Side-chain swaps in a nanobody against a YlbF family regulator

The target was a YlbF family regulator. The site lay mostly on its helices, where hydrophobic side chains sat alongside several acidic ones.

Target sequence: MNTVVKLDKQIIMHKMQELCSLLLQDEGYKEMRDMIDQFAADEQATTQYEKFMEKHQALEEKERQNIELLASEIQVYEEEERALYDHPLIRRFIYAQREFSQLHQQISHYFTKSVELNRLPESNELGKKACGCGGSCSGSH

Starting nanobody sequence: QLQLVESGGGLVQAGGSMRLSCAASRNVNFYSVGWHRQAPGKQRELVAKILWFGATYADSVKGRFTISRDNTKNTVYLQMNSLKVEDTAVYYCAAGLSKNGPSYWGQGTQVTVSS

Predicted complex (target, then binder):
Amino acid sequence: MNTVVKLDKQIIMHKMQELCSLLLQDEGYKEMRDMIDQFAADEQATTQYEKFMEKHQALEEKERQNIELLASEIQVYEEEERALYDHPLIRRFIYAQREFSQLHQQISHYFTKSVELNRLPESNELGKKACGCGGSCSGSH
Amino acid sequence: QLQLVESGGGLVQAGGSMRLSCAASRNVNFYSVGWHRQAPGKQRELVAKILWFGATYADSVKGRFTISRDNTKNTVYLQMNSLKVEDTAVYYCAAGLSKNGPSYWGQGTQVTVSS
Repeated sequence: MNTVVKLDKQIIMHKMQELCSLLLQDEGYKEMRDMIDQFAADEQATTQYEKFMEKHQALEEKERQNIELLASEIQVYEEEERALYDHPLIRRFIYAQREFSQLHQQISHYFTKSVELNRLPESNELGKKACGCGGSCSGSH
Repeated sequence: QLQLVESGGGLVQAGGSMRLSCAASRNVNFYSVGWHRQAPGKQRELVAKILWFGATYADSVKGRFTISRDNTKNTVYLQMNSLKVEDTAVYYCAAGLSKNGPSYWGQGTQVTVSS
């Protein structure tokens, strides 16, 4: 073959535009977007979540440095984490954030599996659990 | 603590262009991230902010400045074109989850526009 072989990306990207259009029109998507907007408009909710994330980051840093956490630190952390889920605006925000992340992972995984198998995967071949943070992560409650 | 580090400031001639960068220490995908500026003897003012679904600009910079986000690098950019002497200020990156104001601020970067 004397010419450079190229992938026909334009057709593929057109289908991606159609997929995104379907997402933007989805009523569930619109509701989850509204959950994020309502959370962002509430000063108490955003402050509570930001302070928890600061504590979470501080404890992760101690674990990374092999500093043992006190039982009291763990107990306070767990109580504050539970309080996030008791807060309706925060709970809905976390739910929406996780759903968007999971959808992105599911689409990415389907693409990767199709290339890996050199054919479309069957439903049972998509069994790898997608992580909500785009790779290696934890933190499902 | 979310840390924000600005870069890209300096001296530029009027009519020129400059790009500011704000690197975040962690993912800010759902944060409101923006730029504020403070000229000598003036109050700090919003220049531009980007939400996960849109951007807002001060009237004085509309059409000249563009804010953008690269979530793979946790970085927000401010592209400043057609710069005027009046744009001379310290520019601060700021971020927060609330629509009503930022919770975290960078140290600032000086932008000087000479005639």

Every structure, and every gain or loss in binding, was computed rather than measured. Each candidate was made from the baseline, meaning the best design so far, and compared with it. All swaps were in the nanobody's binding loops, CDR1, CDR2 and CDR3.

The first candidate, Phe53Gln, was predicted to bind the target worse. In CDR2, Phe53 had rested against the target's Arg33 and Asp37. Even charged residues offer surfaces for a flat ring to cover, and flexible, polar glutamine probably covered them less well, though the candidate could not be placed reliably on the target.

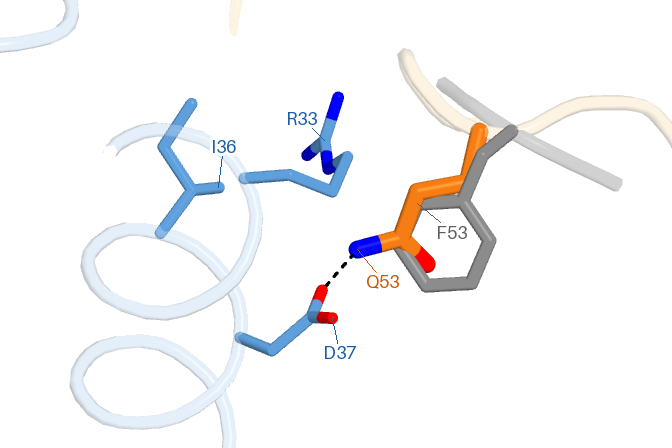
Phe53Gln near Arg33, Ile36 and Asp37, with the old side chain gray, the new one orange and the target's residues blue. Throughout, dashed lines are the polar contacts of just the one model drawn; only those that persist from model to model count as bonds in the text.

Introducing Trp52Ile and Ser103Asn lowered predicted binding sharply. Trp52 in CDR2 had lain against the target's Arg33, Ile36 and Phe100, while Ser103 in CDR3 had hydrogen-bonded to its Glu50. No dependable binding arrangement emerged. Losing the broad ring, lengthening the polar side chain, or both could have been responsible.

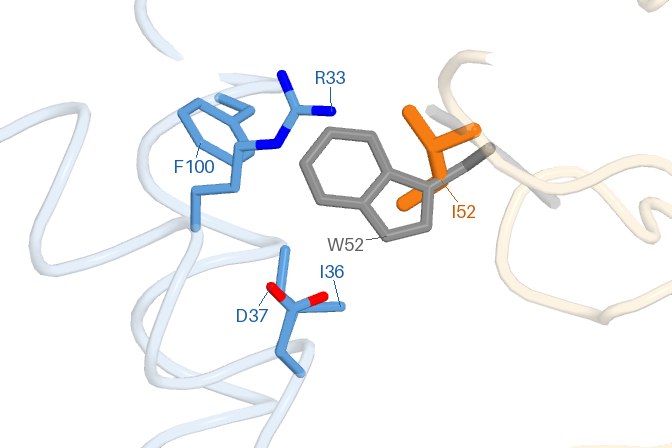
Trp52Ile, overlaid on the baseline's pose, with target residues Arg33, Ile36, Asp37 and Phe100.

Carrying Phe30Gln and Leu97His, the nanobody was expected to be a far weaker binder than the baseline. Phe30 in CDR1 had nestled among the target's Ile36, Phe93, Gln97 and Phe100. Leu97 in CDR3 had fitted against the target's Phe39, Thr46, Tyr49 and Glu50, with a backbone hydrogen bond to that glutamate. Both swaps made hydrophobic contact points more polar, a plausible cost, but the new geometry was uncertain and their effects could not be separated.

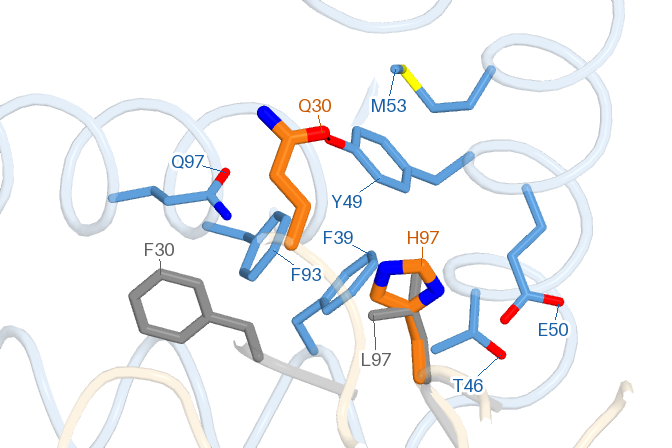
Leu97His and Phe30Gln with target residues including Phe39, Tyr49, Glu50, Phe93 and Gln97.

The nanobody was next modified through Phe30Trp and Ser98Asn, and its predicted affinity rose. Trp30 kept the same target neighbors, perhaps filling the space among them more fully with its larger ring. In CDR3, Asn98 still leaned on the target's Thr46 but hydrogen-bonded to it instead of Glu43, and the binder's Asn100 also lost its bond to Glu43. Neither swap could be credited alone, and both entered the baseline.

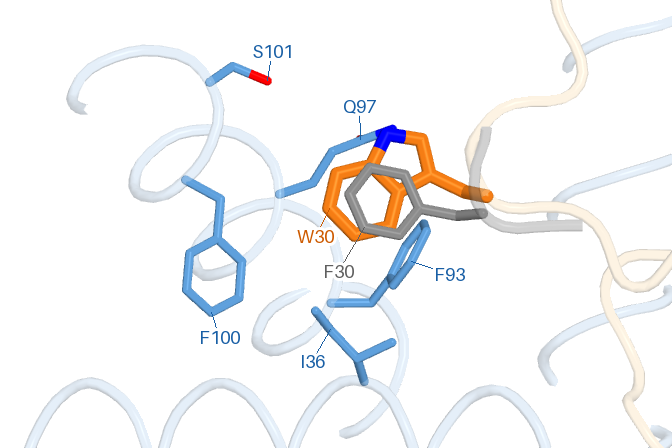
Phe30Trp among target residues Ile36, Phe93, Gln97 and Phe100.

A candidate with Phe53Leu and Tyr104Arg was built from this new baseline, and it was modelled as much the weaker binder. It gave up the ring beside the target's Arg33 and Asp37, along with a CDR3 tyrosine that had touched the target's Glu50 and Glu54 and hydrogen-bonded to the latter. Arginine might seem a natural partner for those acids, but this pair of swaps yielded no trustworthy complex.

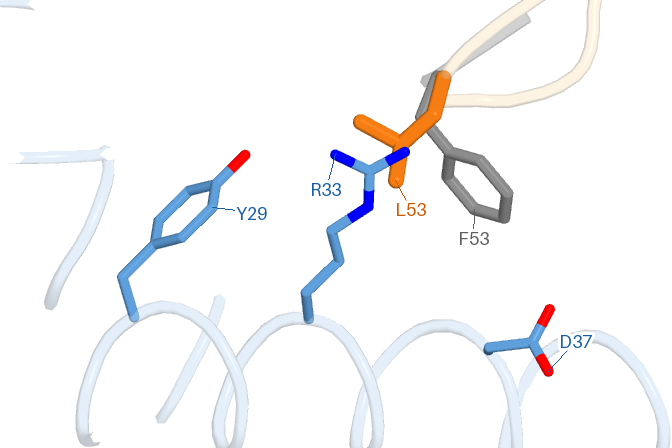
Phe53Leu, superimposed on the baseline's pose, with target residues Tyr29, Arg33 and Asp37.

As for the Arg26His candidate, it was predicted to bind better. This CDR1 position lay against the target's Gln57 both before and after, so the contacts did not explain the gain. A compact ring may simply have suited the spot better than a long, charged chain. His26 was carried forward.

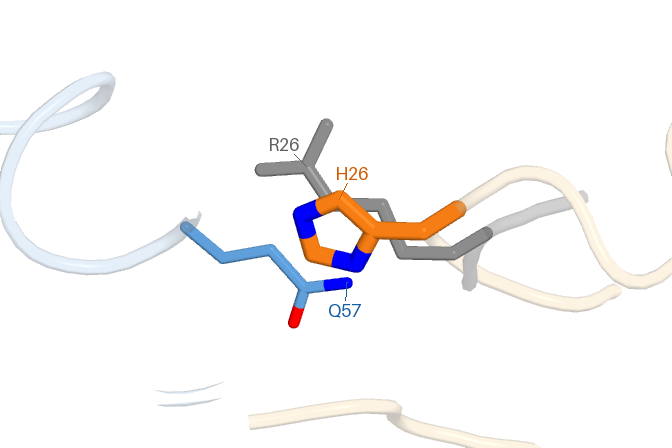
Arg26His beside the target's Gln57.

Introducing Leu97Gly greatly reduced computed binding. Glycine had no side chain to offer the target's Phe39, Thr46, Tyr49 and Glu50, and it may also have loosened the loop. The candidate found no convincing position on the target.

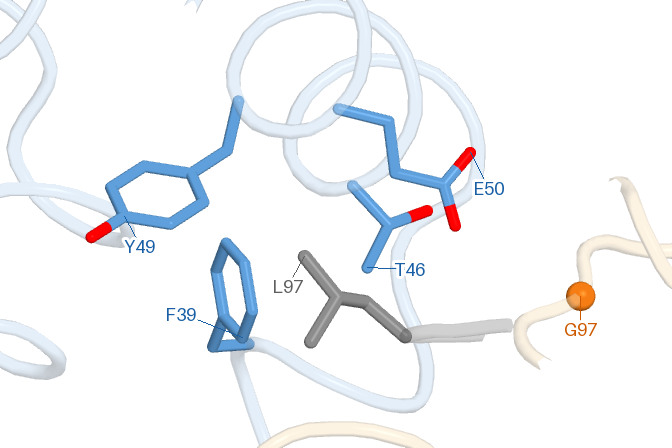
Leu97Gly, laid onto the baseline's pose, with target residues Phe39, Thr46, Tyr49 and Glu50.

Carrying Leu97Glu, the nanobody was predicted to be far weaker than the baseline. Its placement was unreliable, but a carboxylate in leucine's place would have faced the target's aromatic Phe39 and Tyr49 and its like-charged Glu50. Bulk alone was apparently not enough.

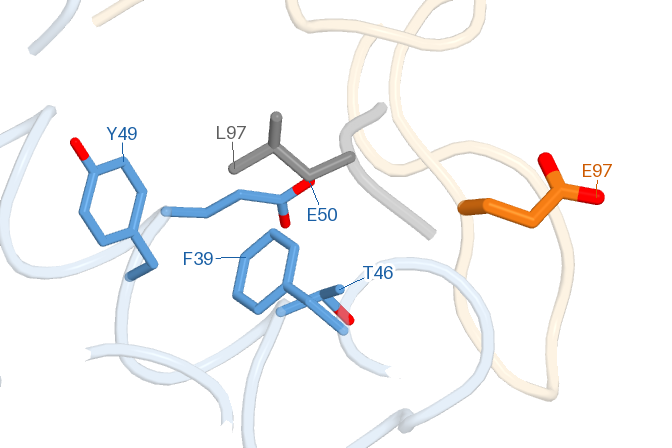
Leu97Glu, overlaid on the baseline's pose, with target residues Phe39, Thr46, Tyr49 and Glu50.

When the nanobody was modified through Tyr31Gly and Tyr104Phe, its modelled affinity fell steeply. Position 31 in CDR1 lost a faint contact with the target's Met53. Phe104 stayed against the target's Glu50 and Glu54 but, lacking a hydroxyl, lost the hydrogen bond. The whole binder also shifted: its Trp30 left the target's Ile36, Phe93 and Gln97 for Met53, while its Phe53 and Leu97 picked up the target's Phe100 and Phe93, respectively. Those new contacts evidently did not compensate.

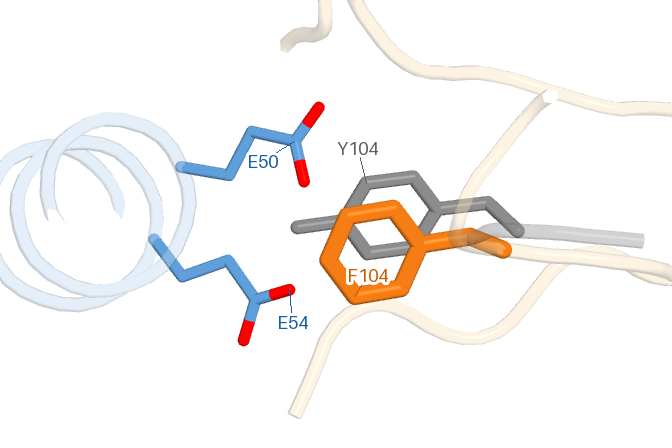
Tyr104Phe beside the target's Glu50 and Glu54.

The Tyr104His candidate was built from the same baseline, and it was by far the weaker binder in the prediction. The shorter histidine only grazed the target's Glu50 and Glu54, and the hydrogen bond disappeared. This single swap suggested that tyrosine's reach and hydroxyl mattered.

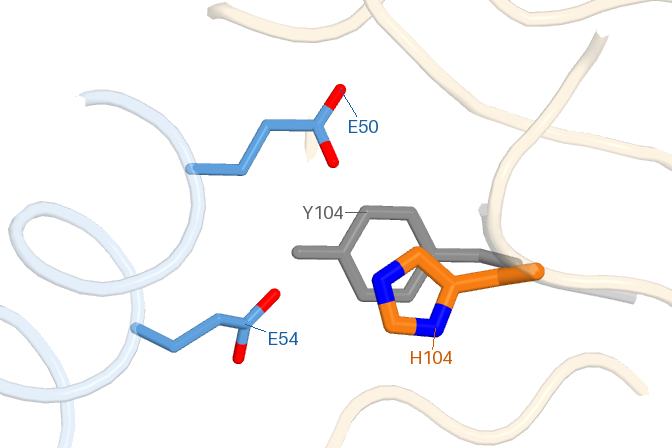
Tyr104His with the target's Glu50 and Glu54.

For Tyr31Trp, the computed verdict was worse binding. Where tyrosine had merely brushed the target's Met53, tryptophan pressed against both Met53 and Glu50. The contacts gave no clear reason for the loss, a reminder that touching more of the target need not help.

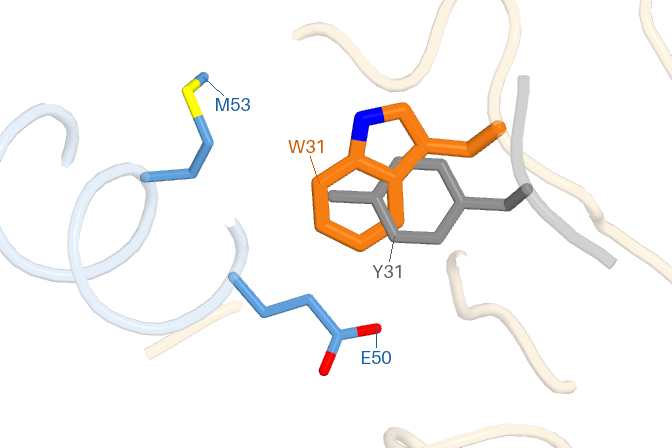
Tyr31Trp near the target's Glu50 and Met53.

Introducing Leu97Lys cut predicted binding severely and left no credible bound arrangement. Although leucine's neighbors included the target's acidic Glu50, a positive charge fared poorly, as a negative one had. The likeliest reading was that this position needed a hydrophobic side chain.

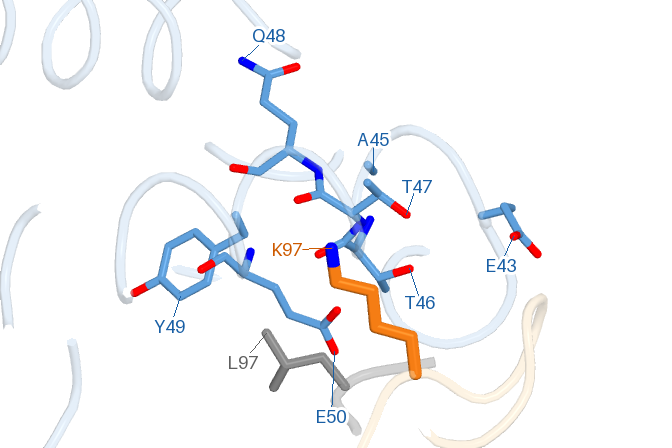
Leu97Lys, superimposed on the baseline's pose, with target residues including Glu43, Thr46, Tyr49 and Glu50.

Carrying Asn27Leu, the nanobody was expected to bind more weakly than the baseline. Neither residue at this CDR1 position made lasting contact with the target, but the binder's Trp30 lost touch with the target's Ile36. The swap may have acted indirectly, by altering the loop's shape.

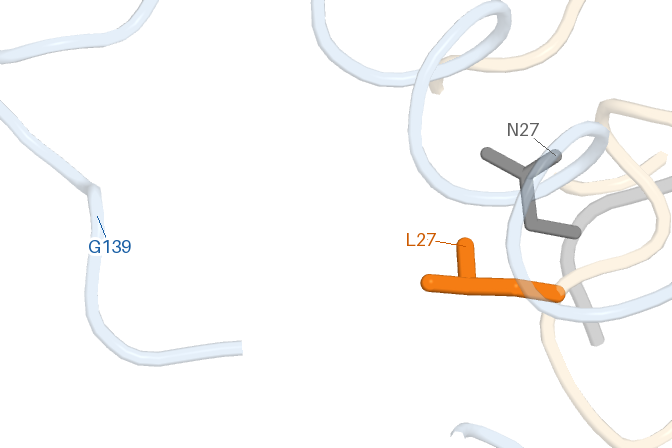
Asn27Leu shown with the target's Gly139.

The next modification was Gly101Arg, and predicted affinity rose. Glycine in CDR3 had made no persistent contact. Arginine lay along the target's Glu43, formed salt bridges with Glu43 and Glu50, and hydrogen-bonded to Thr46 and Thr47. The binder's Asn98 also gained a bond to Glu43. A long, positive side chain rich in hydrogen-bond donors seemed well matched to this acidic patch, and Arg101 joined the baseline.

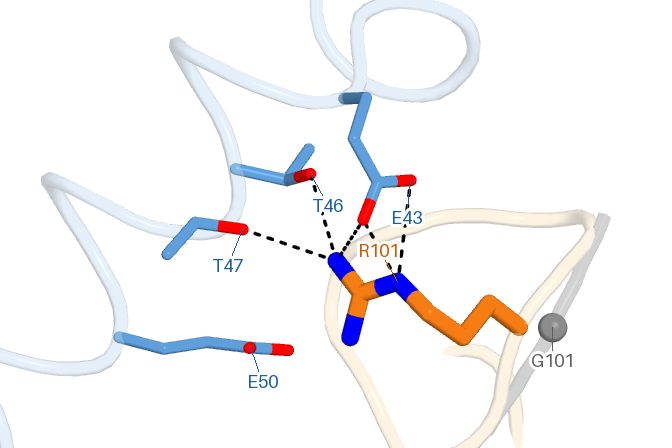
Gly101Arg among target residues Glu43, Thr46, Thr47 and Glu50.

The Ser103Asp candidate was built from that baseline and was modelled as a much weaker binder. Serine's hydrogen bond to the target's Glu50 vanished, and aspartate made no stable contact, probably because the two acids repelled each other. The binder's Leu97 lost its contact with Phe39 and its backbone bond to Glu50. Its Tyr104 gained a bond to Glu50 but no longer packed against Glu54.

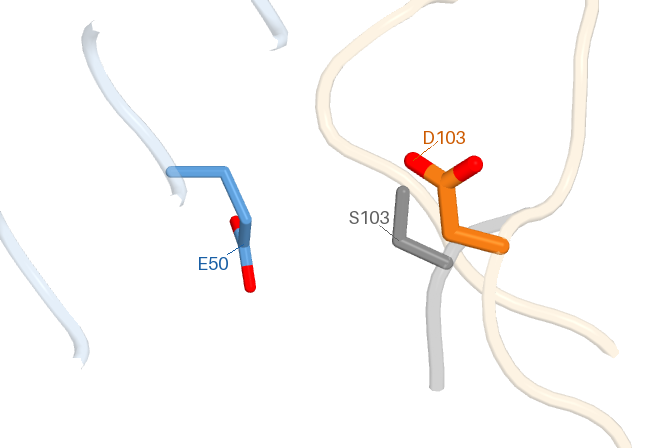
Ser103Asp near the target's Glu50.

The best design overall combined Arg26His, Phe30Trp, Ser98Asn and Gly101Arg. It was predicted to bind far better than the start, with a confidently modelled interface.

Final nanobody sequence: QLQLVESGGGLVQAGGSMRLSCAASHNVNWYSVGWHRQAPGKQRELVAKILWFGATYADSVKGRFTISRDNTKNTVYLQMNSLKVEDTAVYYCAAGLNKNRPSYWGQGTQVTVSS

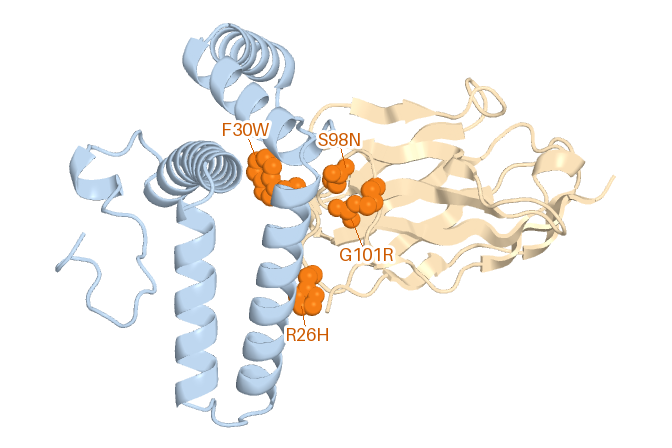
The final complex, with the target pale blue, the binder pale orange and the side chains that differ from the start as orange spheres.

Against this target, the predictions favored hydrophobic anchors: tryptophan at binder position 30 against the target's Ile36, Phe93 and Phe100, aromatic rings at 52 and 53 beside its Arg33, and leucine at 97 against its Phe39 and Tyr49. Along the target's acidic stretch from Glu43 to Glu54, they favored hydrogen-bond donors on the binder, namely Asn98, Arg101, Ser103 and Tyr104. Histidine was preferred at 26, by the target's Gln57. Support for Trp30, Trp52 and Asn98 came only from paired swaps.

The predictions argued against charging or removing the side chain at binder position 97, placing an acid at 103, replacing Tyr104 or giving up the CDR2 rings. They also favored leaving Asn27 and Tyr31 alone, even though these made little direct contact.